The target, a DUF2939 domain-containing protein from Phenylobacterium: MPLGGGAAMVRPMVRQFRAAALLALLLLAQACGRKGDAEPQAAAQGLLAAVASGDAKGFEDHTDREAVRADLRRQIAGLAQQSGLEVDGGPSDAALDRMIGPDLLHLVAAGTEAPLAAPPSPAQVALMSKRIDRDHVCVHDLTPAQACILTFARQPNGWRLVAMPAADRKIEVPAEPPKKG

The starting design, a 93-residue minibinder: SARARARERVGPPRPLTRMEKYFLAVSLAQVGVGNAEIEVEAGPDLIVVLIYPKPDVPEEDIRELERRLAEVEKEFKEKFPKVSVEFEVERLQ

Here is the predicted structure of the unmutated complex.
């Protein structure tokens, strides 16, 4: 008994198209969820690339200088209060500006402390960054506490550096993670 | 004690000036004293800054801190020619 072959074959192909469309929508939803971390991680990568190359303009492009000044002023005020060194007004903007730049940060390979001149990969940045809250992400140290070294804040014009250490600081970059198998 | 010796060495005590406080606070932040305890004794010609790192700070980091503090002593003298600062890194134990 011959069957209408066209009708039977069409049903399996229609199911394949619907399954592929649903899979594509699920993949798009996963990509949208991961995009929530992609923007701050891209900003962190851009700033760390400027550190690796000594690129003052690239560093500035990723920096909210006024916010970093305020953060440095808070760090110095805290130290001064603990040491009996308080002064009205605190340090000048010019003094703070000399503490802000790519030359104060030094990328090193984790474990060996060998200097790194290449920018960290996106996968390395993901391993050394964490979300603090909706509007803040930090590059952290590699201790179990994951203490923040650099903090980026969400702003209307993109994610920008708003906090950094007052002292010269080594930033350990973890080894490149293995590629997906 | 290190504080008693510093107090004797600086002579008659005086308050630090605004500019001296400013320079020292910024410099201490820049050399990375972290959460060390700090004591300051000031006299007419000499300021002694005592720094007490936490016991778990590695000896290599203490030597690096001492090198950085020596540079601060030189910079301080350039800005304040009539007064010397001496940094002393002391273990609490």

The site combined hydrophobic side chains from the target's helices (I76, L79 and M99) with a loop carrying L85, V87 and P91. The binder met it mainly through its second helix. Binder R18, K21, Y22, L24 and A25 lay along the target loop, while binder V26 touched target I76 and P91, and binder Q30 touched target M99. Beyond that helix, binder V33 rested on target L79, and binder I38 on target S83.

Every structure and every effect on binding described here was computed, and none was measured. Each mutant was made from the best design so far, called the parent, and compared with it.

The computed binding call for Q30N was a large loss. In the parent, Q30 lay against target M99. Asparagine keeps the amide but is one methylene shorter, and with it the model could no longer place the binder reliably. Reach may have mattered in this particular background, but there were no dependable new contacts to show the cause.

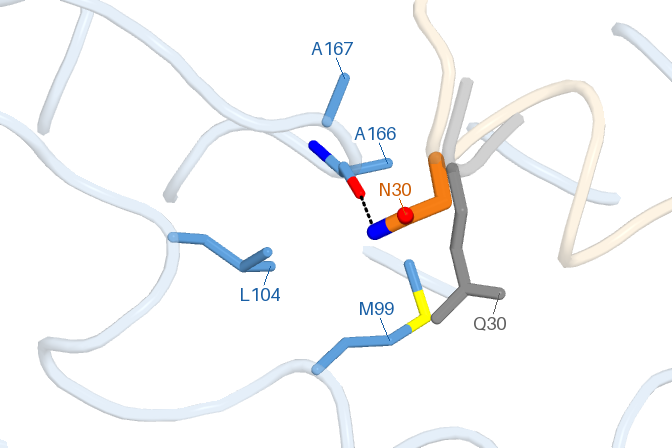
Q30N, with the old side chain in gray, the new one in orange, and target M99, L104, A166 and A167 in blue. In every panel, a dashed line is a polar contact in that particular model; the text goes by what most predictions agree on, which may be fewer bonds.

For L16F+L24F+A25G, the predicted outcome was a large loss of affinity. All three binder positions had faced target L85: L24 and A25 pressed on it from the second helix, and L16 grazed it from a loop. The mutant had no convincing binding mode. Glycine removes a methyl group and tends to loosen a helix, while two phenylalanines could have crowded the target leucine. These effects could not be separated.

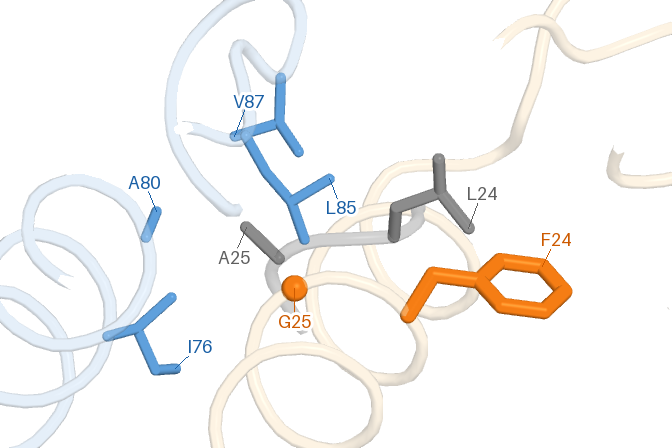
A25G and L24F beside target I76, A80, L85 and V87.

According to the model, A25S+L28F+V31L likely diminished binding severely. Within the second helix, A25 had touched target L85, L28 had brushed target L79 and L85, and V31 had only just reached target A167. No reliable complex remained. A hydroxyl beside a leucine may have been a poor match, since burying it costs hydrogen bonds to water, although either larger side chain could also have been responsible.

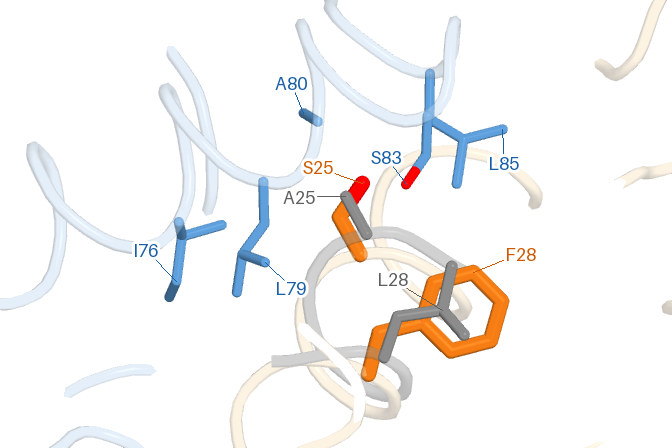
A25S and L28F with target I76, L79, A80, S83 and L85.

The predicted call for L16V+A25Y+A29W was a heavy loss. Binder L16 and A25 had been next to target L85, and A29, one helical turn beyond A25, had lightly touched target I76, L79, A166 and A167. An alanine that already reaches the target may have little spare room around it. Two large aromatic rings plausibly held the helix off the surface, but the mutant's placement was too uncertain to confirm a clash.

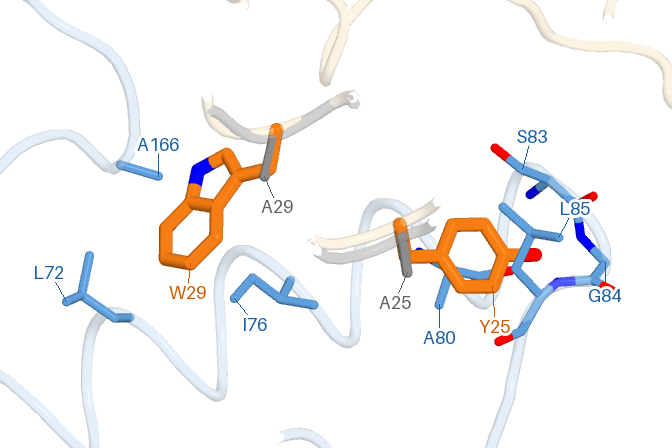
A29W and A25Y, with the mutant laid onto the parent's pose, near target L72, I76, A80, L85 and A166.

For R18L, the prediction was a sharp drop in affinity. Early in the second helix, R18 had done two jobs, lying against target V87 and hydrogen bonding to the backbone of target D88. A leucine side chain offers hydrophobic surface but has neither arginine's reach nor a hydrogen bond donor. The model found no trustworthy pose, which suggested that this polar link helped locate the binder on the loop.

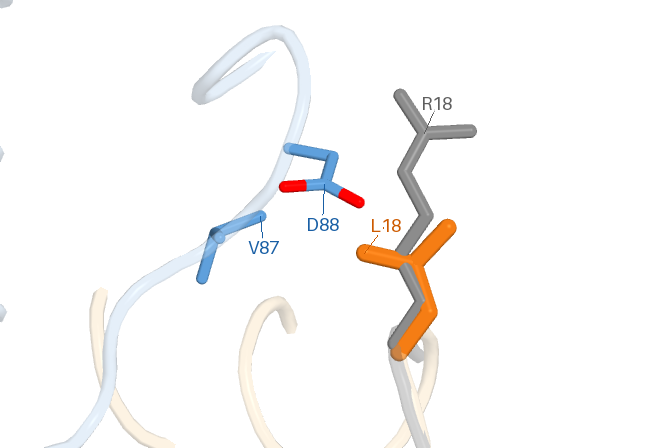
R18L next to target V87 and D88.

From what the model said, K21R+Y22H+L28Y likely weakened binding greatly. Binder K21 had lain across target L85 and V87, binder Y22 had covered target G90 and P91, and binder L28 had skimmed target L79 and L85. The mutations changed the shape and polarity of much of this helical face, and the complex became uncertain. No single mutation could be blamed, and the starting design remained the parent.

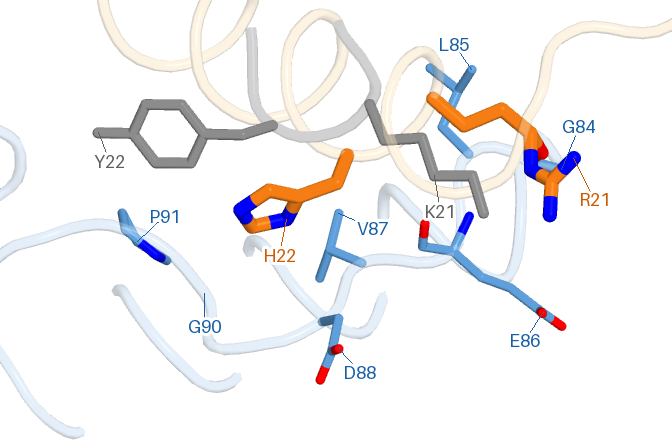
Y22H and K21R along target L85, E86, V87, G90 and P91.

The computed call for V26M was a gain in binding. From the middle of the second helix, valine had touched target I76 and P91. Methionine kept both contacts and extended to target M99. Its longer, flexible, nonpolar side chain probably filled more of the hydrophobic space between them. V26M was carried forward.

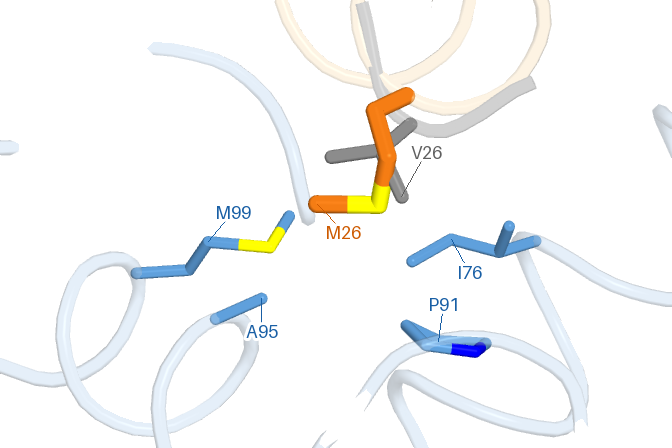
V26M among target I76, P91, A95 and M99.

For A25V, the predicted outcome was a gain of affinity. Alanine had rested only on target L85, whereas valine also engaged target L79 and A80, bridging the loop and the neighboring helix. Two extra methyl groups seemed to be a modest enough addition to fit, with the nonpolar character that this patch favored. The new parent carried A25V+V26M.

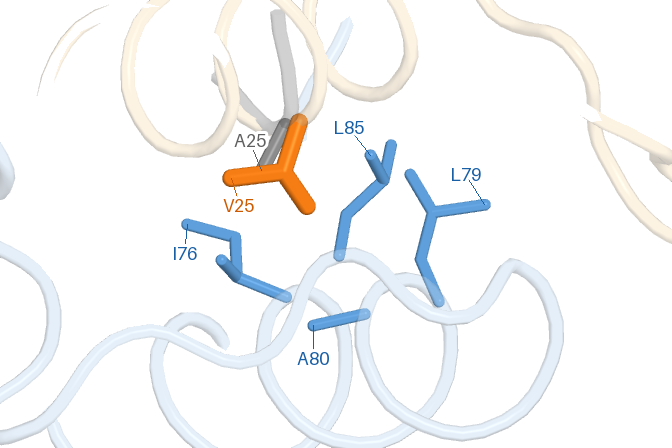
A25V facing target I76, L79, A80 and L85.

The model indicated that K21V likely diminished binding by a wide margin. Valine kept lysine's contacts with target L85 and V87 and added target E86. Elsewhere, binder V25 reached target V87, binder L28 reached target L79, and the backbone of binder G34 hydrogen bonded to target Q82. However, binder R18 let go of target V87 and D88, and binder L24 left target L85. The new contacts apparently did not make up for that lost grip, a reading consistent with R18L. The parent kept its lysine.

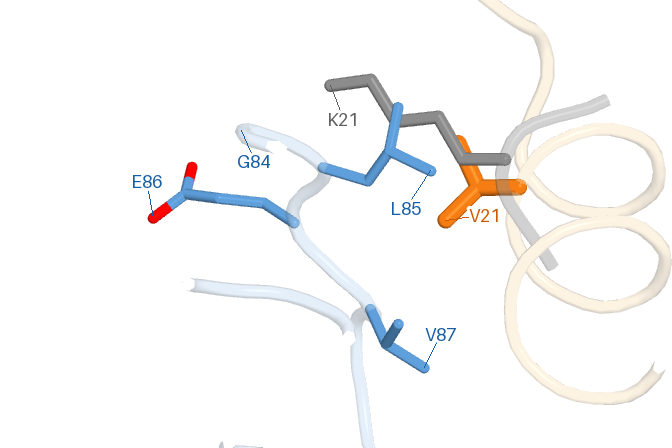
K21V beside target G84, L85, E86 and V87.

The predicted binding call for Y22E+M26T+Q30N was a gain. In the parent, Y22 had rested on target P91. Glutamate kept that contact, added target A95, and hydrogen bonded to both the backbone and side chain of target S92, a good use for a carboxylate near the start of a helix. At position 26, methionine had been touching target I76 and P91; threonine touched target P91 and M99 and hydrogen bonded to target R98, while binder A29 took up contact with target I76. Binder Q30 had by now only grazed the target, but N30 hydrogen bonded to the backbone of target A166 and made a backbone-to-backbone bond with target D168.

All three mutations entered the parent, and the credit belonged to the set. Q30N alone had been strongly unfavorable in the starting design, so its effect probably depended on how its neighbors seated the helix.

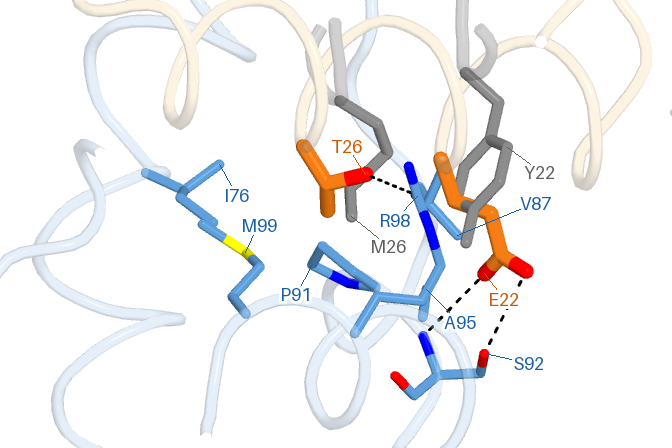
M26T and Y22E with target I76, P91, S92, A95, R98 and M99.

For L24Y+A29S+V33S, the expected result was a large loss of affinity. Binder L24, A29 and V33 had made nonpolar contacts with target L85, I76 and L79, respectively. Each mutation brought a hydroxyl to one of these greasy spots, and the model could not settle on a complex. Added polarity was a reasonable explanation, though the individual costs were unknown.

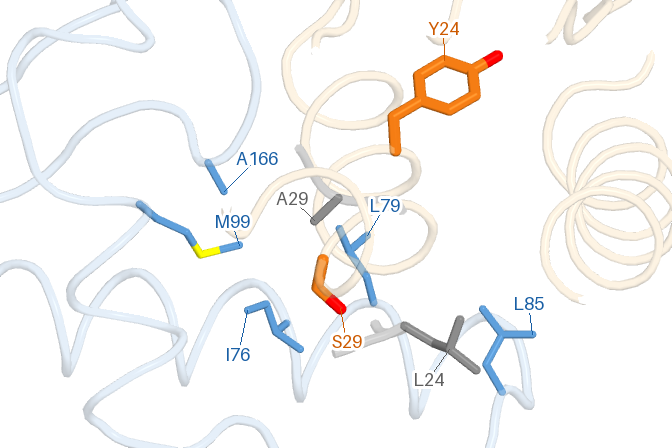
A29S and L24Y near target I76, L79, L85, M99 and A166.

By the model's account, V25Q likely diminished binding. Valine had sat among target I76, L79, A80 and L85. Glutamine lost target L79, reached target P91, and formed a hydrogen bond to the backbone of target L85. That bond probably failed to repay the cost of putting an amide into a hydrophobic patch, and V25 stayed.

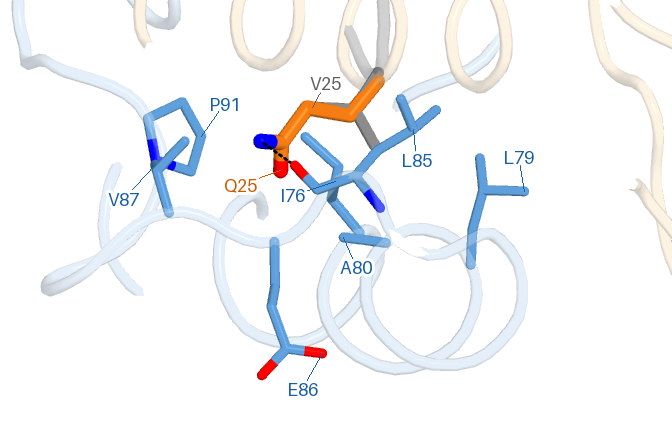
V25Q among target I76, L79, A80, L85 and P91.

The computed call for L16Y+K21I+E22K was a steep loss of binding. Binder L16 had been marginal, but K21 had lain on target L85 and V87 and hydrogen bonded to the backbone of target E86, while E22 had held target S92. Isoleucine has no side-chain donor, and lysine cannot accept hydrogen bonds as glutamate does. Either change might explain why no credible pose emerged.

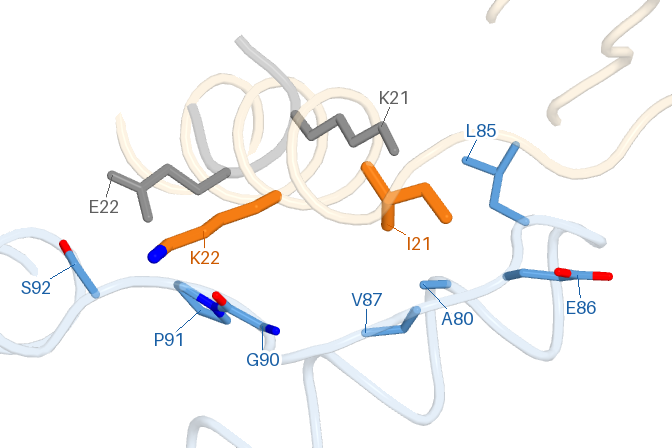
E22K and K21I alongside target L85, E86, V87, P91 and S92.

For K21Y+I38E+V40M, the predicted outcome was a major loss of affinity. Besides replacing K21, this mutant altered the binder's first strand, where I38 had touched target S83 and bonded through its backbone to target Q82, and V40 had touched target L85. The binder's position became unreliable. Every mutant lacking K21 had fared badly, making that change a suspect, but the new charge at 38 or the longer side chain at 40 could have contributed.

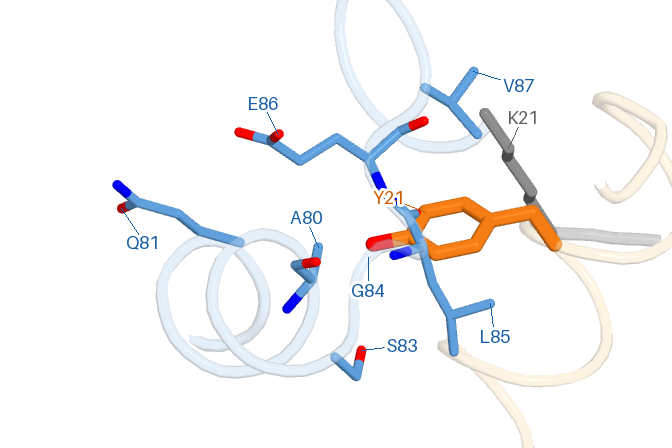
K21Y, with the mutant laid onto the parent's pose, near target S83, G84, L85, E86 and V87.

The model suggested that I38V likely had little effect on binding. Valine preserved both the contact with target S83 and the backbone hydrogen bond to target Q82. Both residues are beta-branched and suit a strand, and isoleucine's extra carbon appeared dispensable. With no clear gain, the parent was retained.

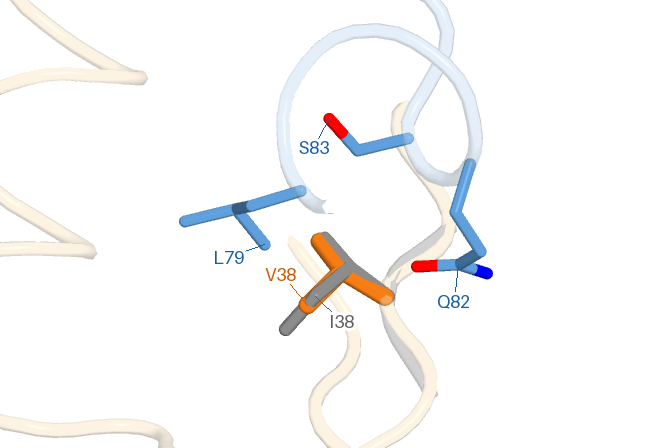
I38V next to target L79, Q82 and S83.

The predicted call for N30H was essentially no change. Histidine kept asparagine's hydrogen bonds to the backbones of target A166 and D168 and also leaned on D168. In the binder's third helix, R68 gained a salt bridge to the same aspartate. These additions brought no evident benefit, perhaps because water competes well for charged groups, and N30 stayed.

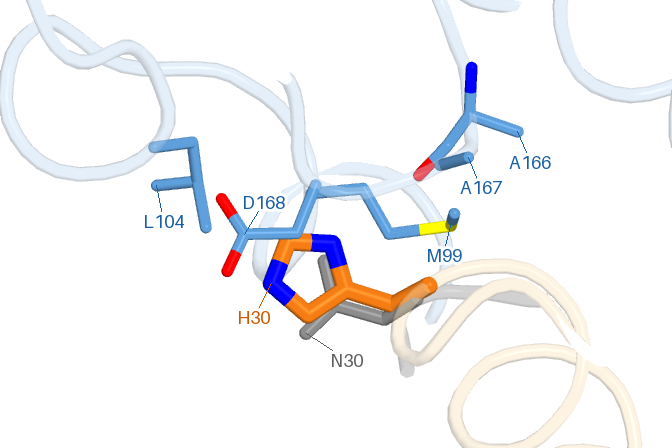
N30H with target M99, L104, A166, A167 and D168.

For N30R+R68K+E78K, the predicted affinity was about the same as the parent's. Arginine at 30 gave up the hydrogen bond to target A166, touched target L104, and kept the backbone-to-backbone bond with target D168. In the binder's third helix, R68 had scarcely reached target D168 and E78 had made no lasting contact; neither lysine engaged the target steadily. Position 30 seemed tolerant in this background, possibly because a backbone bond needs no particular side chain. The mutations were not kept.

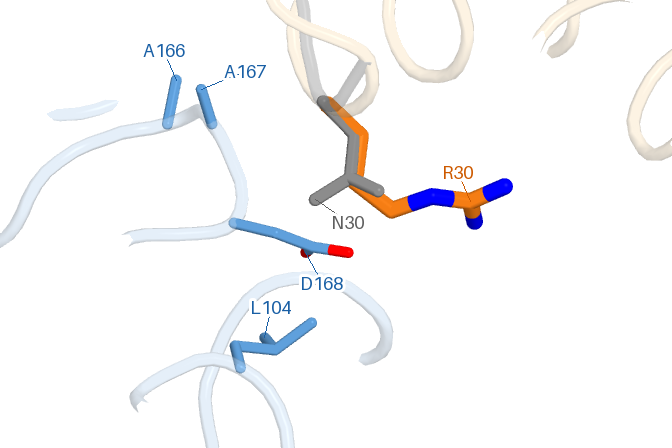
N30R beside target L104, A166, A167 and D168.

From the model's assessment, T26H likely reduced binding drastically. Threonine had fitted against target P91 and M99 and hydrogen bonded to target R98, whereas histidine touched only target A95. Binder E22 also lost target P91 and its hydrogen bonds to target S92. New contacts from binder E22 to target V87 and from binder R68 to target D168 did not compensate. Since flexible methionine had been accepted here earlier, the rigid, polar ring was a likelier problem than size alone.

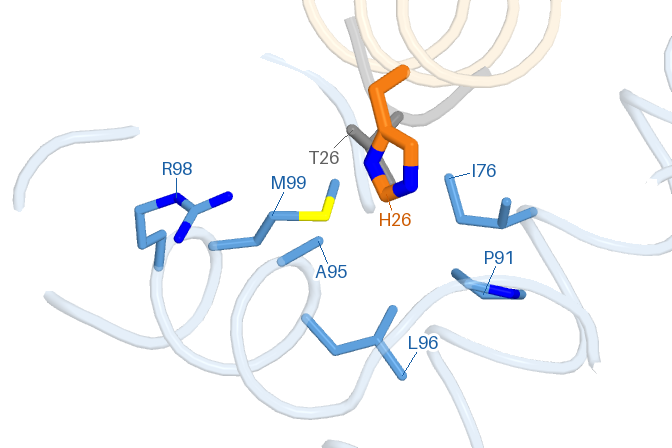
T26H among target I76, P91, A95, L96, R98 and M99.

The best design overall therefore carried Y22E+A25V+V26T+Q30N relative to the start. It was predicted to bind far better than the starting design, and its interface was modelled with confidence.

Its sequence: SARARARERVGPPRPLTRMEKEFLVTSLANVGVGNAEIEVEAGPDLIVVLIYPKPDVPEEDIRELERRLAEVEKEFKEKFPKVSVEFEVERLQ

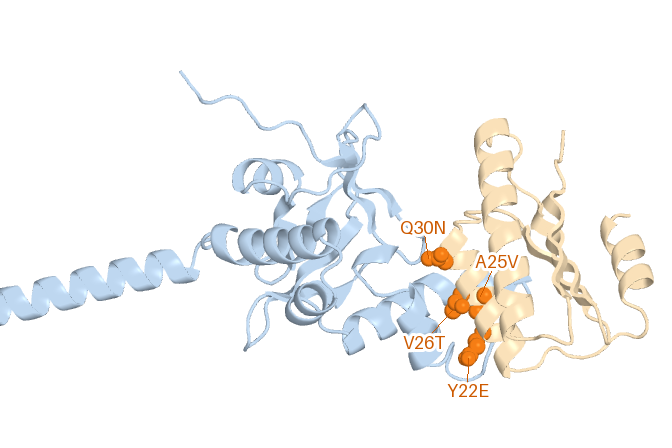
The whole final complex, with the target in pale blue, the binder in pale orange, and the side chains changed by Y22E+A25V+V26T+Q30N as orange spheres.

Taken together, the predictions favored a binder helix with a compact hydrophobic center and hydrogen bonds on either side. At the center, binder position 25 did best as valine, against target I76, L79, A80 and L85. Binder L24, A29, V33 and V40 supplied the surrounding nonpolar contacts, although none was tested alone. Along the target loop, the model preferred long, basic side chains at binder positions 18 and 21, able to lie on target V87 while bonding to the backbone. It also favored binder E22, T26 and N30 as a set, with an acceptor for target S92, a small polar residue for target R98 and M99, and bonds to the backbone at target A166 and D168. In that setting, position 30 also accepted histidine or arginine, and position 38 accepted valine.

The predictions argued against replacing binder R18 or K21 with shorter hydrophobic residues, and against glutamine at 25 or histidine at 26. Less directly, because the evidence came from combined mutations, they also disfavored lysine at 22, and aromatic rings or hydroxyl groups in and around the hydrophobic center.